Nanobody recognition of a DUF4258 domain-containing protein

A surface that mixes charged and nonpolar groups poses a double problem: a binder must cover the nonpolar parts while compensating each polar group for the water it displaces. The site on this target, a DUF4258 domain-containing protein from Bacteroidota, is such a surface, with aromatic and aliphatic side chains set among lysines, arginines, glutamates and glutamines. All structures and binding effects described here are computed rather than measured.

Target sequence: MLFEYSNHCLEQMHVRNISKQIIDSVMNKPDSIIYEKNKQQIYQKVTGQYLYRVFVNANRIPTLIKTVYKTSKISKYKTL

Starting nanobody sequence: EVQLVESGGGLVQAGGSLRLSCVASGILSNIDNMAWYRQPPGNERDWVATIIDDDTSYADSVKGRFTVSRDNAKNTLYLQMNSLEPEDTATYYCWDLWDDIWGQGTLVTVSS

In silico complex, binder last:
Amino acid sequence: MLFEYSNHCLEQMHVRNISKQIIDSVMNKPDSIIYEKNKQQIYQKVTGQYLYRVFVNANRIPTLIKTVYKTSKISKYKTL
Amino acid sequence: EVQLVESGGGLVQAGGSLRLSCVASGILSNIDNMAWYRQPPGNERDWVATIIDDDTSYADSVKGRFTVSRDNAKNTLYLQMNSLEPEDTATYYCWDLWDDIWGQGTLVTVSS
């Protein structure tokens, strides 16, 4: 699946050691998607001991990945 | 429309501290997903710190010296800058991730 990455997202991927392969996995087979206003979406997937959260603007083509981070606080987001 | 206004910049001696503020306004504004960037004179903007929900991260050059925080009641983002060095001289900008909006910037000058 083709996405455009914002400059901020590329910086965060480097800092957090998150590969494009991980992002592709989250985007293709998310465990959940949180839908915000204006086609702002958060794709979430547990991989290993982390929940990956990919922040997406689907308002444009190609879809833009705004940022990403990973958290070990998985249970915080299960009840949302 | 979301608007961001930075303040708290100024002239400070090396080793000193400043706290920058970024006030967000507008009917749909929030400060859940924000970053600080800085632009040194004659250079490109550099990432400084990010806060997403309760997750914070920092550029290596500021780690341990700078702290990002927010006050949701005041819709305000903060950057506490300690142990300032001349290399920290820059215009500091807050940035809203979702709306891709920048503030006007606040100038920090650190003298040796």

Numbering runs sequentially along each chain and follows no antibody scheme. Each round alters the parent, the best design so far. Mutated residues always belong to the nanobody, and the partners they touch belong to the target.

Round 1. Three mutations enter together: isoleucine 52 to phenylalanine and aspartate 55 to glycine in CDR2, and leucine 97 to phenylalanine in CDR3. Ile52 rests on the target's Phe55 and Tyr69, Asp55 pairs with Arg16 and touches Tyr69, and Leu97 lies against Lys66 and Thr67. Predicted binding deteriorates sharply, and the parent stays. No reliable binding geometry emerges, and the loss cannot be assigned to any one mutation.

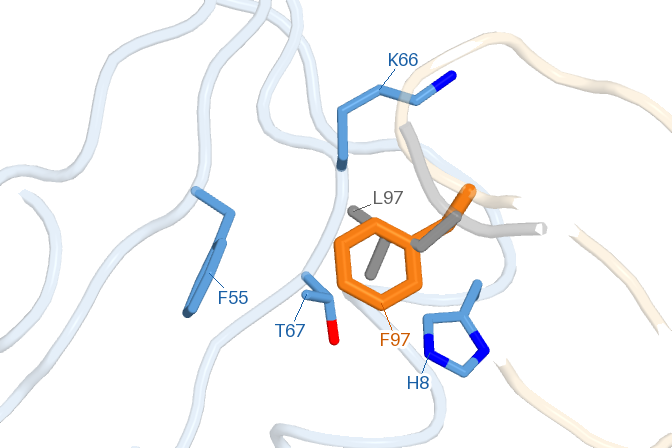
Leucine 97 (gray) to phenylalanine (orange), with the target's His8, Phe55, Lys66 and Thr67 in blue. Each close-up shows one of several predicted models, with close polar atoms joined by dashes; the description keeps to bonds found in a majority of the models.

Round 2. The mutation is aspartate 54 to glutamine, in CDR2, where Asp54 forms salt bridges with the target's Lys73 and Lys76. In silico, affinity declines relative to the parent, which is kept. Gln54 merely leans on Lys76, while the binder's Asp55 trades its salt bridge to Arg16 for hydrogen bonds to Tyr69 and Tyr77. A neutral amide probably complements these lysines less well than a carboxylate does.

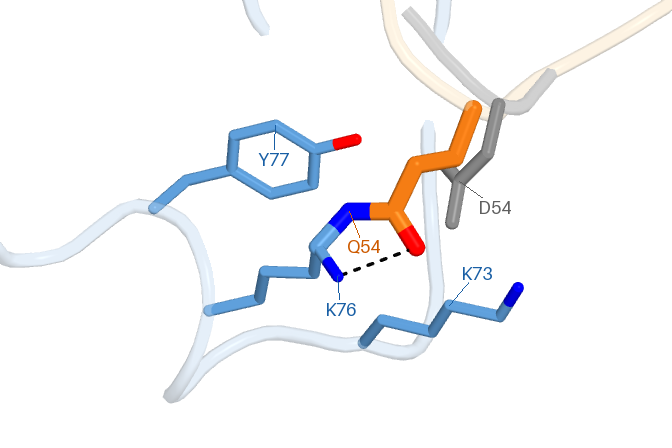
Aspartate 54 to glutamine, with the target's Lys73, Lys76 and Tyr77.

Round 3. Aspartate 53 to tryptophan alters the CDR2 residue that pairs with the target's Arg53. Introducing it is predicted to lower binding greatly, so the parent stands. The variant has no dependable placement on the target. Lost charge pairing and the bulk of the indole are both plausible causes.

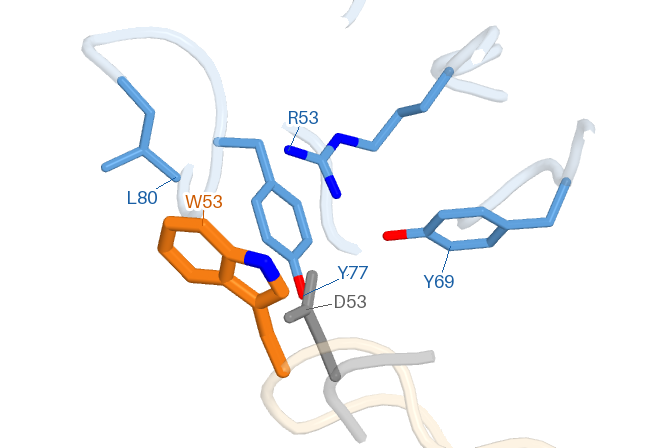
Aspartate 53 to tryptophan, with the target's Arg53, Tyr69 and Tyr77.

Round 4. Leucine 28 to aspartate, in CDR1, accompanies aspartate 55 to glutamine and tryptophan 98 to glutamine. Leu28 grazes the target's Lys37, Asp55 pairs with Arg16, and Trp98 in CDR3 spreads across Gln40, Ile42, Phe55, Val56 and Lys66. The modelled interface binds far worse, and the variant is dropped. Its geometry is uncertain. Removing the broad tryptophan surface is a likely cost, though the other mutations may contribute.

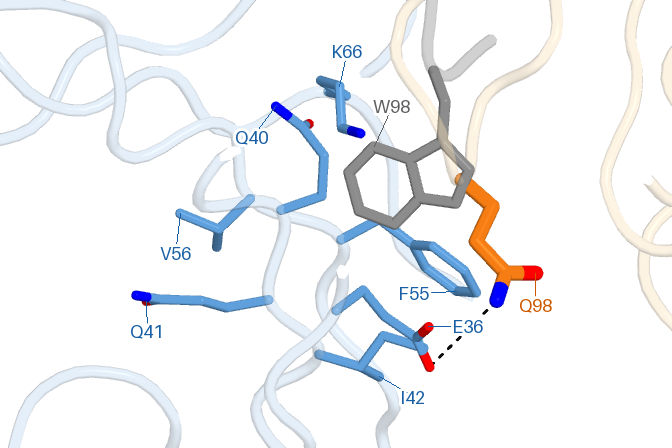
Tryptophan 98 to glutamine, with the target's Gln40, Ile42, Phe55, Val56 and Lys66.

Round 5. Aspartate 100 to tryptophan changes a CDR3 residue that only brushes the target's Lys66. Computed binding deteriorates greatly against the parent, which remains. No convincing complex forms, and so faint an original contact does not explain the loss.

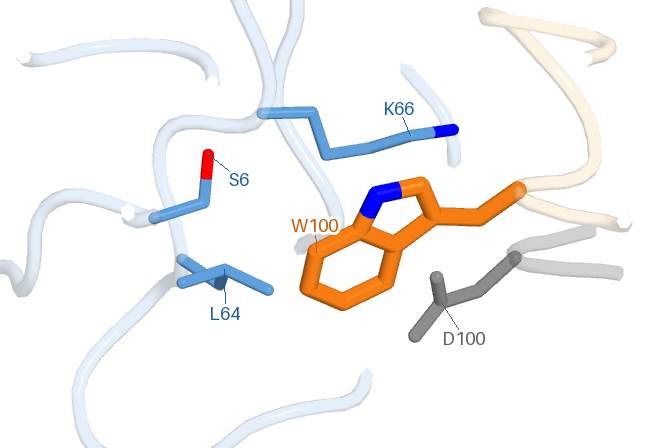
Aspartate 100 to tryptophan, with the target's Ser6, Leu64 and Lys66.

Round 6. Leucine 97 to phenylalanine now comes alone. Leu97 touches the target's Lys66 and Thr67, with a backbone hydrogen bond to the lysine. In silico, affinity is about on par with the parent, and leucine is retained. Phe97 keeps only the Thr67 contact, while the binder's Trp98 and Asp99 gain hydrogen bonds to Gln40, perhaps in compensation. This mutation by itself therefore does not account for round 1.

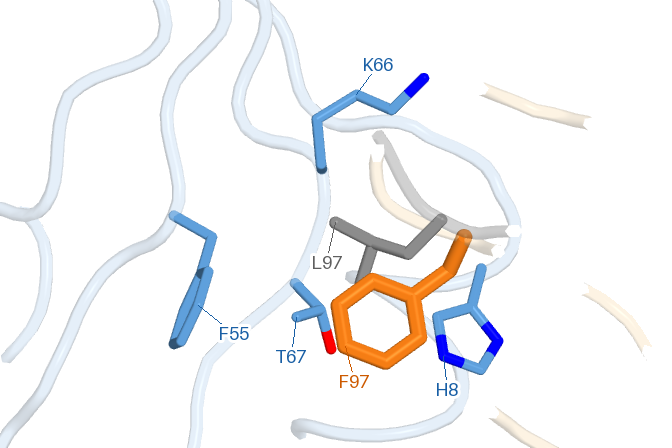
Leucine 97 to phenylalanine, with the target's His8, Phe55, Lys66 and Thr67.

Round 7. Aspartate 55 to serine replaces the carboxylate that pairs with the target's Arg16 beside Tyr69. The mutation is predicted to raise binding, and the variant becomes the parent. Ser55 hydrogen-bonds to Arg16 and still touches Tyr69. Elsewhere the binder's Thr50 gains a hydrogen bond to His8 and contact with Gln12, while its framework Tyr37 exchanges hydrogen bonds to His8 and Glu11 for packing against His8. The smaller side chain may let the nanobody settle differently against this helix.

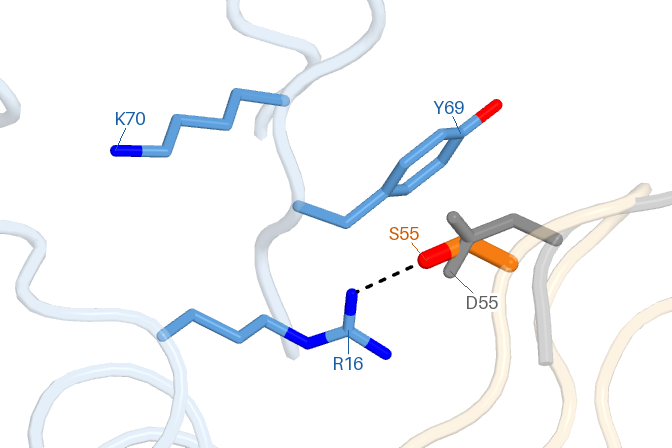
Aspartate 55 to serine, with the target's Arg16, Tyr69 and Lys70.

Round 8. Serine 57 to arginine, in CDR2, is combined with leucine 97 to aspartate. Ser57 hydrogen-bonds to the target's Gln12 and Arg16, and Leu97 sits on Thr67. The computed interface binds much worse, leaving the parent in place. With no trustworthy structure, the causes are conjectural: Arg57 may repel the target's Arg16, and Asp97 may be costly to strip of water.

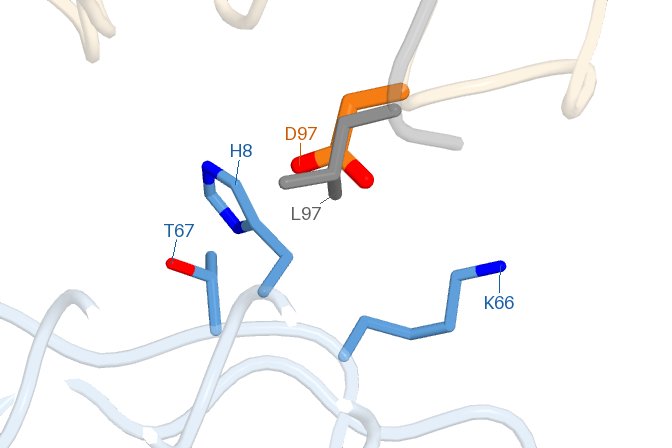
Leucine 97 to aspartate, laid onto the parent's pose, with the target's His8, Lys66 and Thr67.

Round 9. The mutations are serine 55 to glutamate and tryptophan 98 to histidine. Ser55 meets the target's Arg16 and Tyr69, and Trp98 covers the strand surface around Ile42 and Phe55. Predicted binding falls steeply, and neither mutation is kept. The variant finds no well-defined orientation. Histidine offers less nonpolar area than tryptophan, and glutamate restores a charge where serine was favored over aspartate, so either could be responsible.

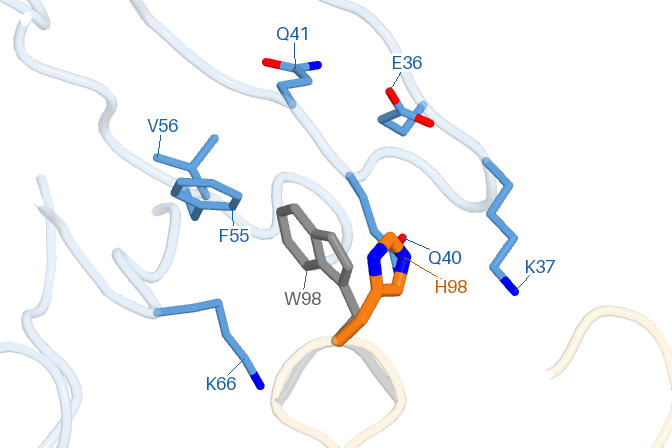
Tryptophan 98 to histidine, laid onto the parent's pose, with the target's Gln40, Phe55, Val56 and Lys66.

Round 10. Threonine 50 to asparagine joins serine 55 to glutamate and tryptophan 98 to asparagine. Thr50, in CDR2, engages the target's His8 and Gln12, Ser55 bonds to Arg16, and Trp98 lies on the strands. In silico, affinity declines severely, and the parent is unchanged. The new contacts cannot be placed with confidence, but the mutations plausibly disturb the helix and strand contacts at once.

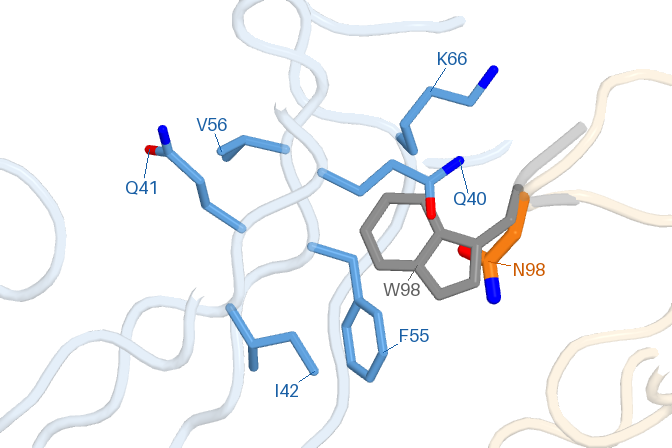
Tryptophan 98 to asparagine, laid onto the parent's pose, with the target's Gln40, Ile42, Phe55 and Val56.

Round 11. Aspartate 99 to asparagine neutralizes a CDR3 residue that forms a salt bridge with the target's Lys37 and a hydrogen bond with Gln40. The change is expected to leave binding essentially intact, and the parent keeps its place. Asn99 only skims Gln40. The original polar contacts seem to add little, as often happens when water competes for the same groups.

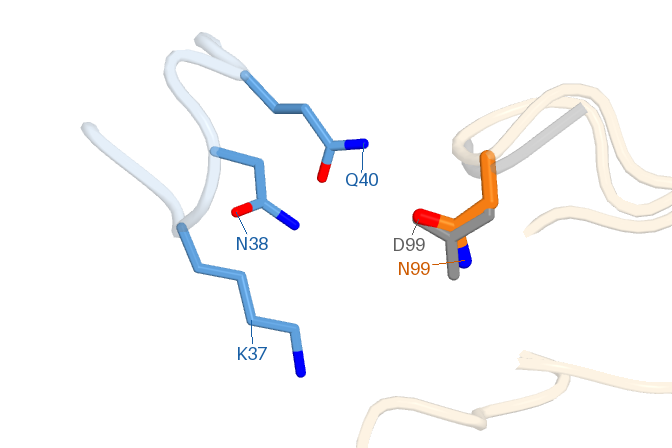
Aspartate 99 to asparagine, with the target's Lys37, Asn38 and Gln40.

Round 12. Aspartate 54 to proline comes with aspartate 99 to glutamate. Asp54 pairs with the target's Lys73 and Lys76, and Asp99 with Lys37. The modelled interface binds far worse, and the variant, which has no settled geometry, is set aside. Rounds 2 and 11 make position 54 the likelier cause, since proline removes its charge and also constrains the backbone, but neither mutation is tested alone.

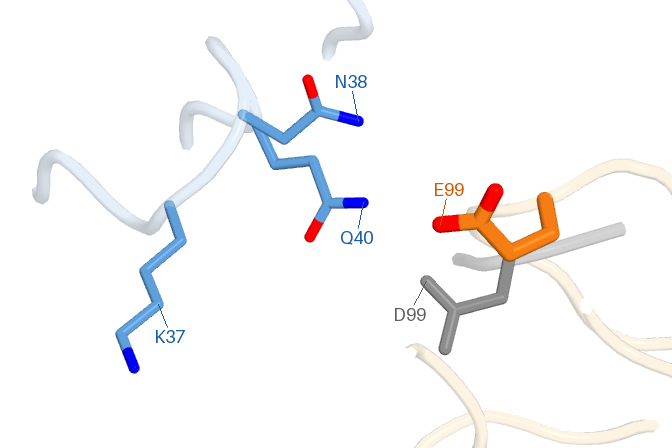
Aspartate 99 to glutamate, with the target's Lys37, Asn38 and Gln40.

Round 13. Serine 55 to valine is paired with leucine 97 to glutamine. Ser55 hydrogen-bonds to the target's Arg16, and Leu97 rests against Thr67. Computed binding deteriorates heavily, so the parent continues. No reliable complex is available to inspect. Valine lacks the hydroxyl and glutamine makes a packing residue polar, and either change may be costly.

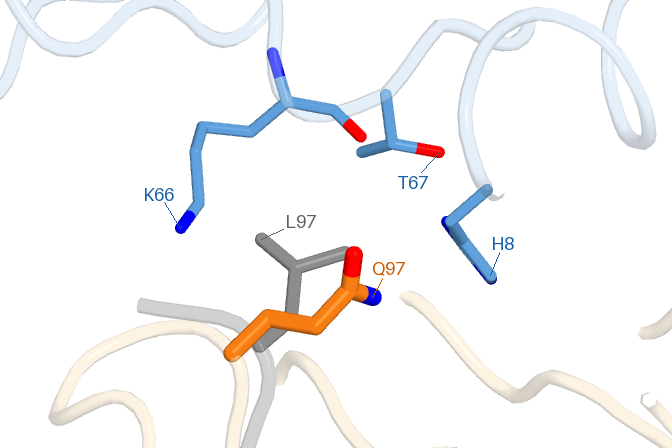
Leucine 97 to glutamine, laid onto the parent's pose, with the target's His8, Lys66 and Thr67.

Round 14. This variant carries aspartate 53 to arginine and leucine 97 to serine. Asp53 pairs with the target's Arg53 and hydrogen-bonds to Tyr69, while Leu97 contacts Lys66 and Thr67. In silico, affinity drops far below that of the parent, which is retained. The binding mode is unresolved, though placing one arginine opposite another and shrinking a nonpolar side chain are both likely penalties.

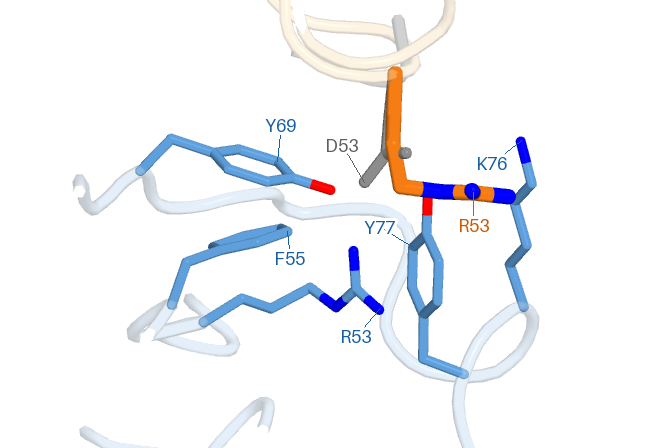
Aspartate 53 to arginine, laid onto the parent's pose, with the target's Arg53, Tyr69 and Tyr77.

Round 15. Aspartate 53 to proline is a single mutation of the same partner of the target's Arg53 and Tyr69. It is predicted to lower binding and is not adopted. Pro53 makes no lasting contact, and the binder's Ile52 loses its packing against Phe55 and Thr67. New hydrogen bonds, from the binder's Tyr37 to Glu11 and from its Asp54 to Tyr77, apparently fail to make up the difference.

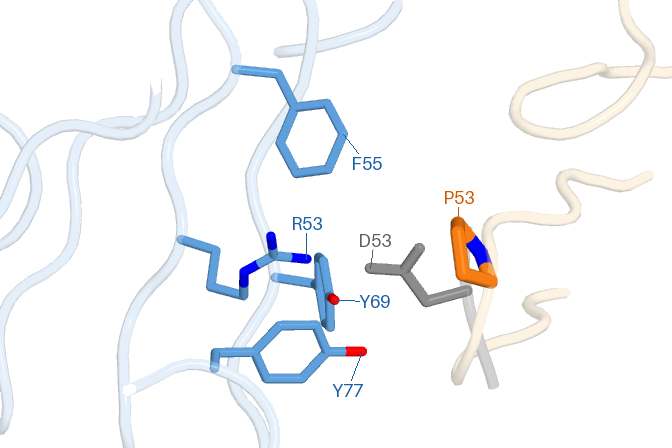
Aspartate 53 to proline, with the target's Arg53, Phe55, Tyr69 and Tyr77.

Round 16. Threonine 56 to tyrosine, in CDR2, accompanies tryptophan 98 to tyrosine. Thr56 just reaches the target's Arg16, whereas Trp98 covers Gln40, Ile42, Phe55, Val56 and Lys66. The predicted interface binds far worse, and the parent stays. Tyr56 remains marginal. Tyr98 touches Glu36 and Gln40 and makes a backbone hydrogen bond to Lys66, but leaves Ile42, Phe55 and Val56, and the binder's Asp99 loses its bond to Gln40. The missing nonpolar contact is a likely cause, although the two mutations are not separated.

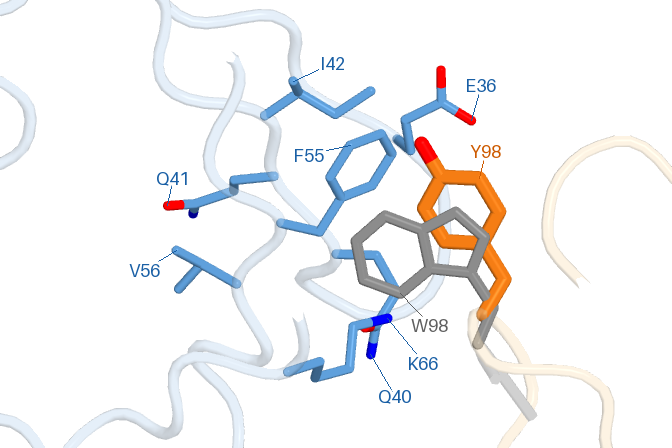
Tryptophan 98 to tyrosine, with the target's Glu36, Gln40, Ile42, Phe55, Val56 and Lys66.

Round 17. Aspartate 53 to glutamate is combined with leucine 97 to tryptophan. Asp53 engages the target's Arg53 and Tyr69, and Leu97 meets Lys66 and Thr67. Predicted binding improves, and both mutations pass into the new parent. Glu53 keeps the salt bridge and hydrogen-bonds to Tyr77 in place of Tyr69. Trp97 retains the backbone bond to Lys66 and spans His8, Phe55 and Thr67, while the binder's Trp98 gains a hydrogen bond to Glu36. The indole may fill space between helix and strands, but the gain belongs to the pair.

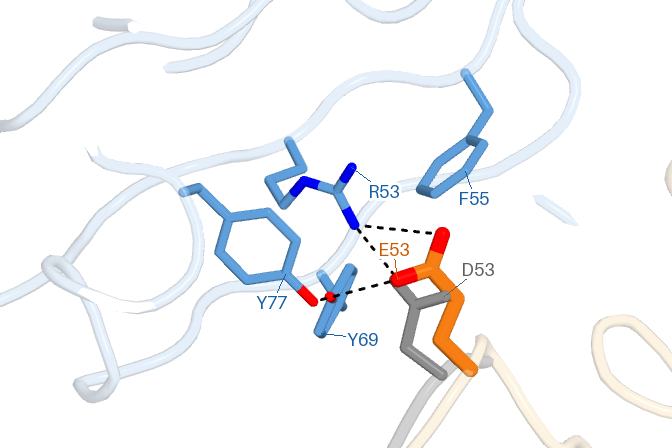
Aspartate 53 to glutamate, with the target's Arg53, Phe55, Tyr69 and Tyr77.

Round 18. The mutations are isoleucine 31 to leucine, glutamate 53 to aspartate and serine 57 to threonine. Ile31, in CDR1, has no persistent partner, Glu53 bonds to the target's Arg53 and Tyr77, and Ser57 to Gln12 and Arg16. In silico, affinity improves over the parent, and all three are kept. Leu31 likewise lacks a steady contact. Asp53 holds the salt bridge, hydrogen-bonds to Tyr69 and lies against Tyr69 and Tyr77. Thr57 keeps the Gln12 bond and now rests on Val15 and Arg16. Closer packing at either position could explain the gain.

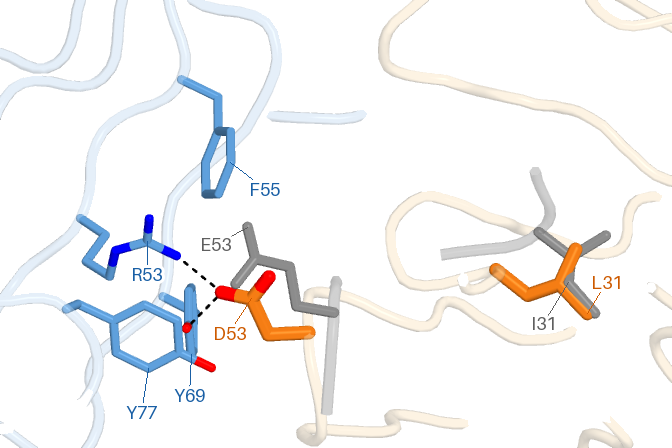
Glutamate 53 to aspartate and isoleucine 31 to leucine, with the target's Arg53, Phe55, Tyr69 and Tyr77.

The round 18 variant is the best overall, with a confidently modelled interface and far better predicted binding than the start. Its net mutations are isoleucine 31 to leucine, aspartate 55 to serine, serine 57 to threonine and leucine 97 to tryptophan.

Final nanobody sequence: EVQLVESGGGLVQAGGSLRLSCVASGILSNLDNMAWYRQPPGNERDWVATIIDDSTTYADSVKGRFTVSRDNAKNTLYLQMNSLEPEDTATYYCWDWWDDIWGQGTLVTVSS

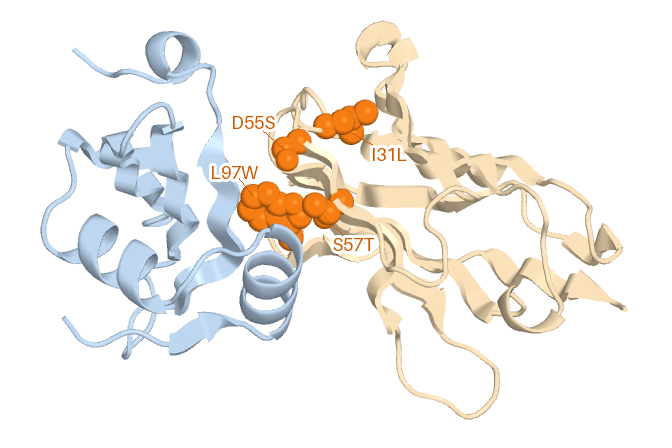
The final complex, with the target pale blue, the nanobody pale orange and the side chains that differ from the start as orange spheres.

The predictions favor a binder with large aromatic residues in CDR3 and selectively placed acids in CDR2. Trp98 covers the target's strands around Phe55 and Val56, Trp97 reaches from there to His8, and Ile52 lies on Phe55, Thr67 and Tyr69. Carboxylates are preferred at position 53, facing the target's Arg53, and at 54, facing Lys73. Near the target's Arg16, the best design instead uses small hydroxyl residues, Ser55 and Thr57, and its Tyr37, Trp47, Thr50 and Trp95 complete the contact with that helix.

The predictions disfavor removing the acid at 53 or 54 and placing tryptophan at 100, whereas the charge at 99 appears dispensable. They also argue against replacing Trp98 or putting aspartate, glutamine or serine at 97, though those mutations are seen only in combination with others.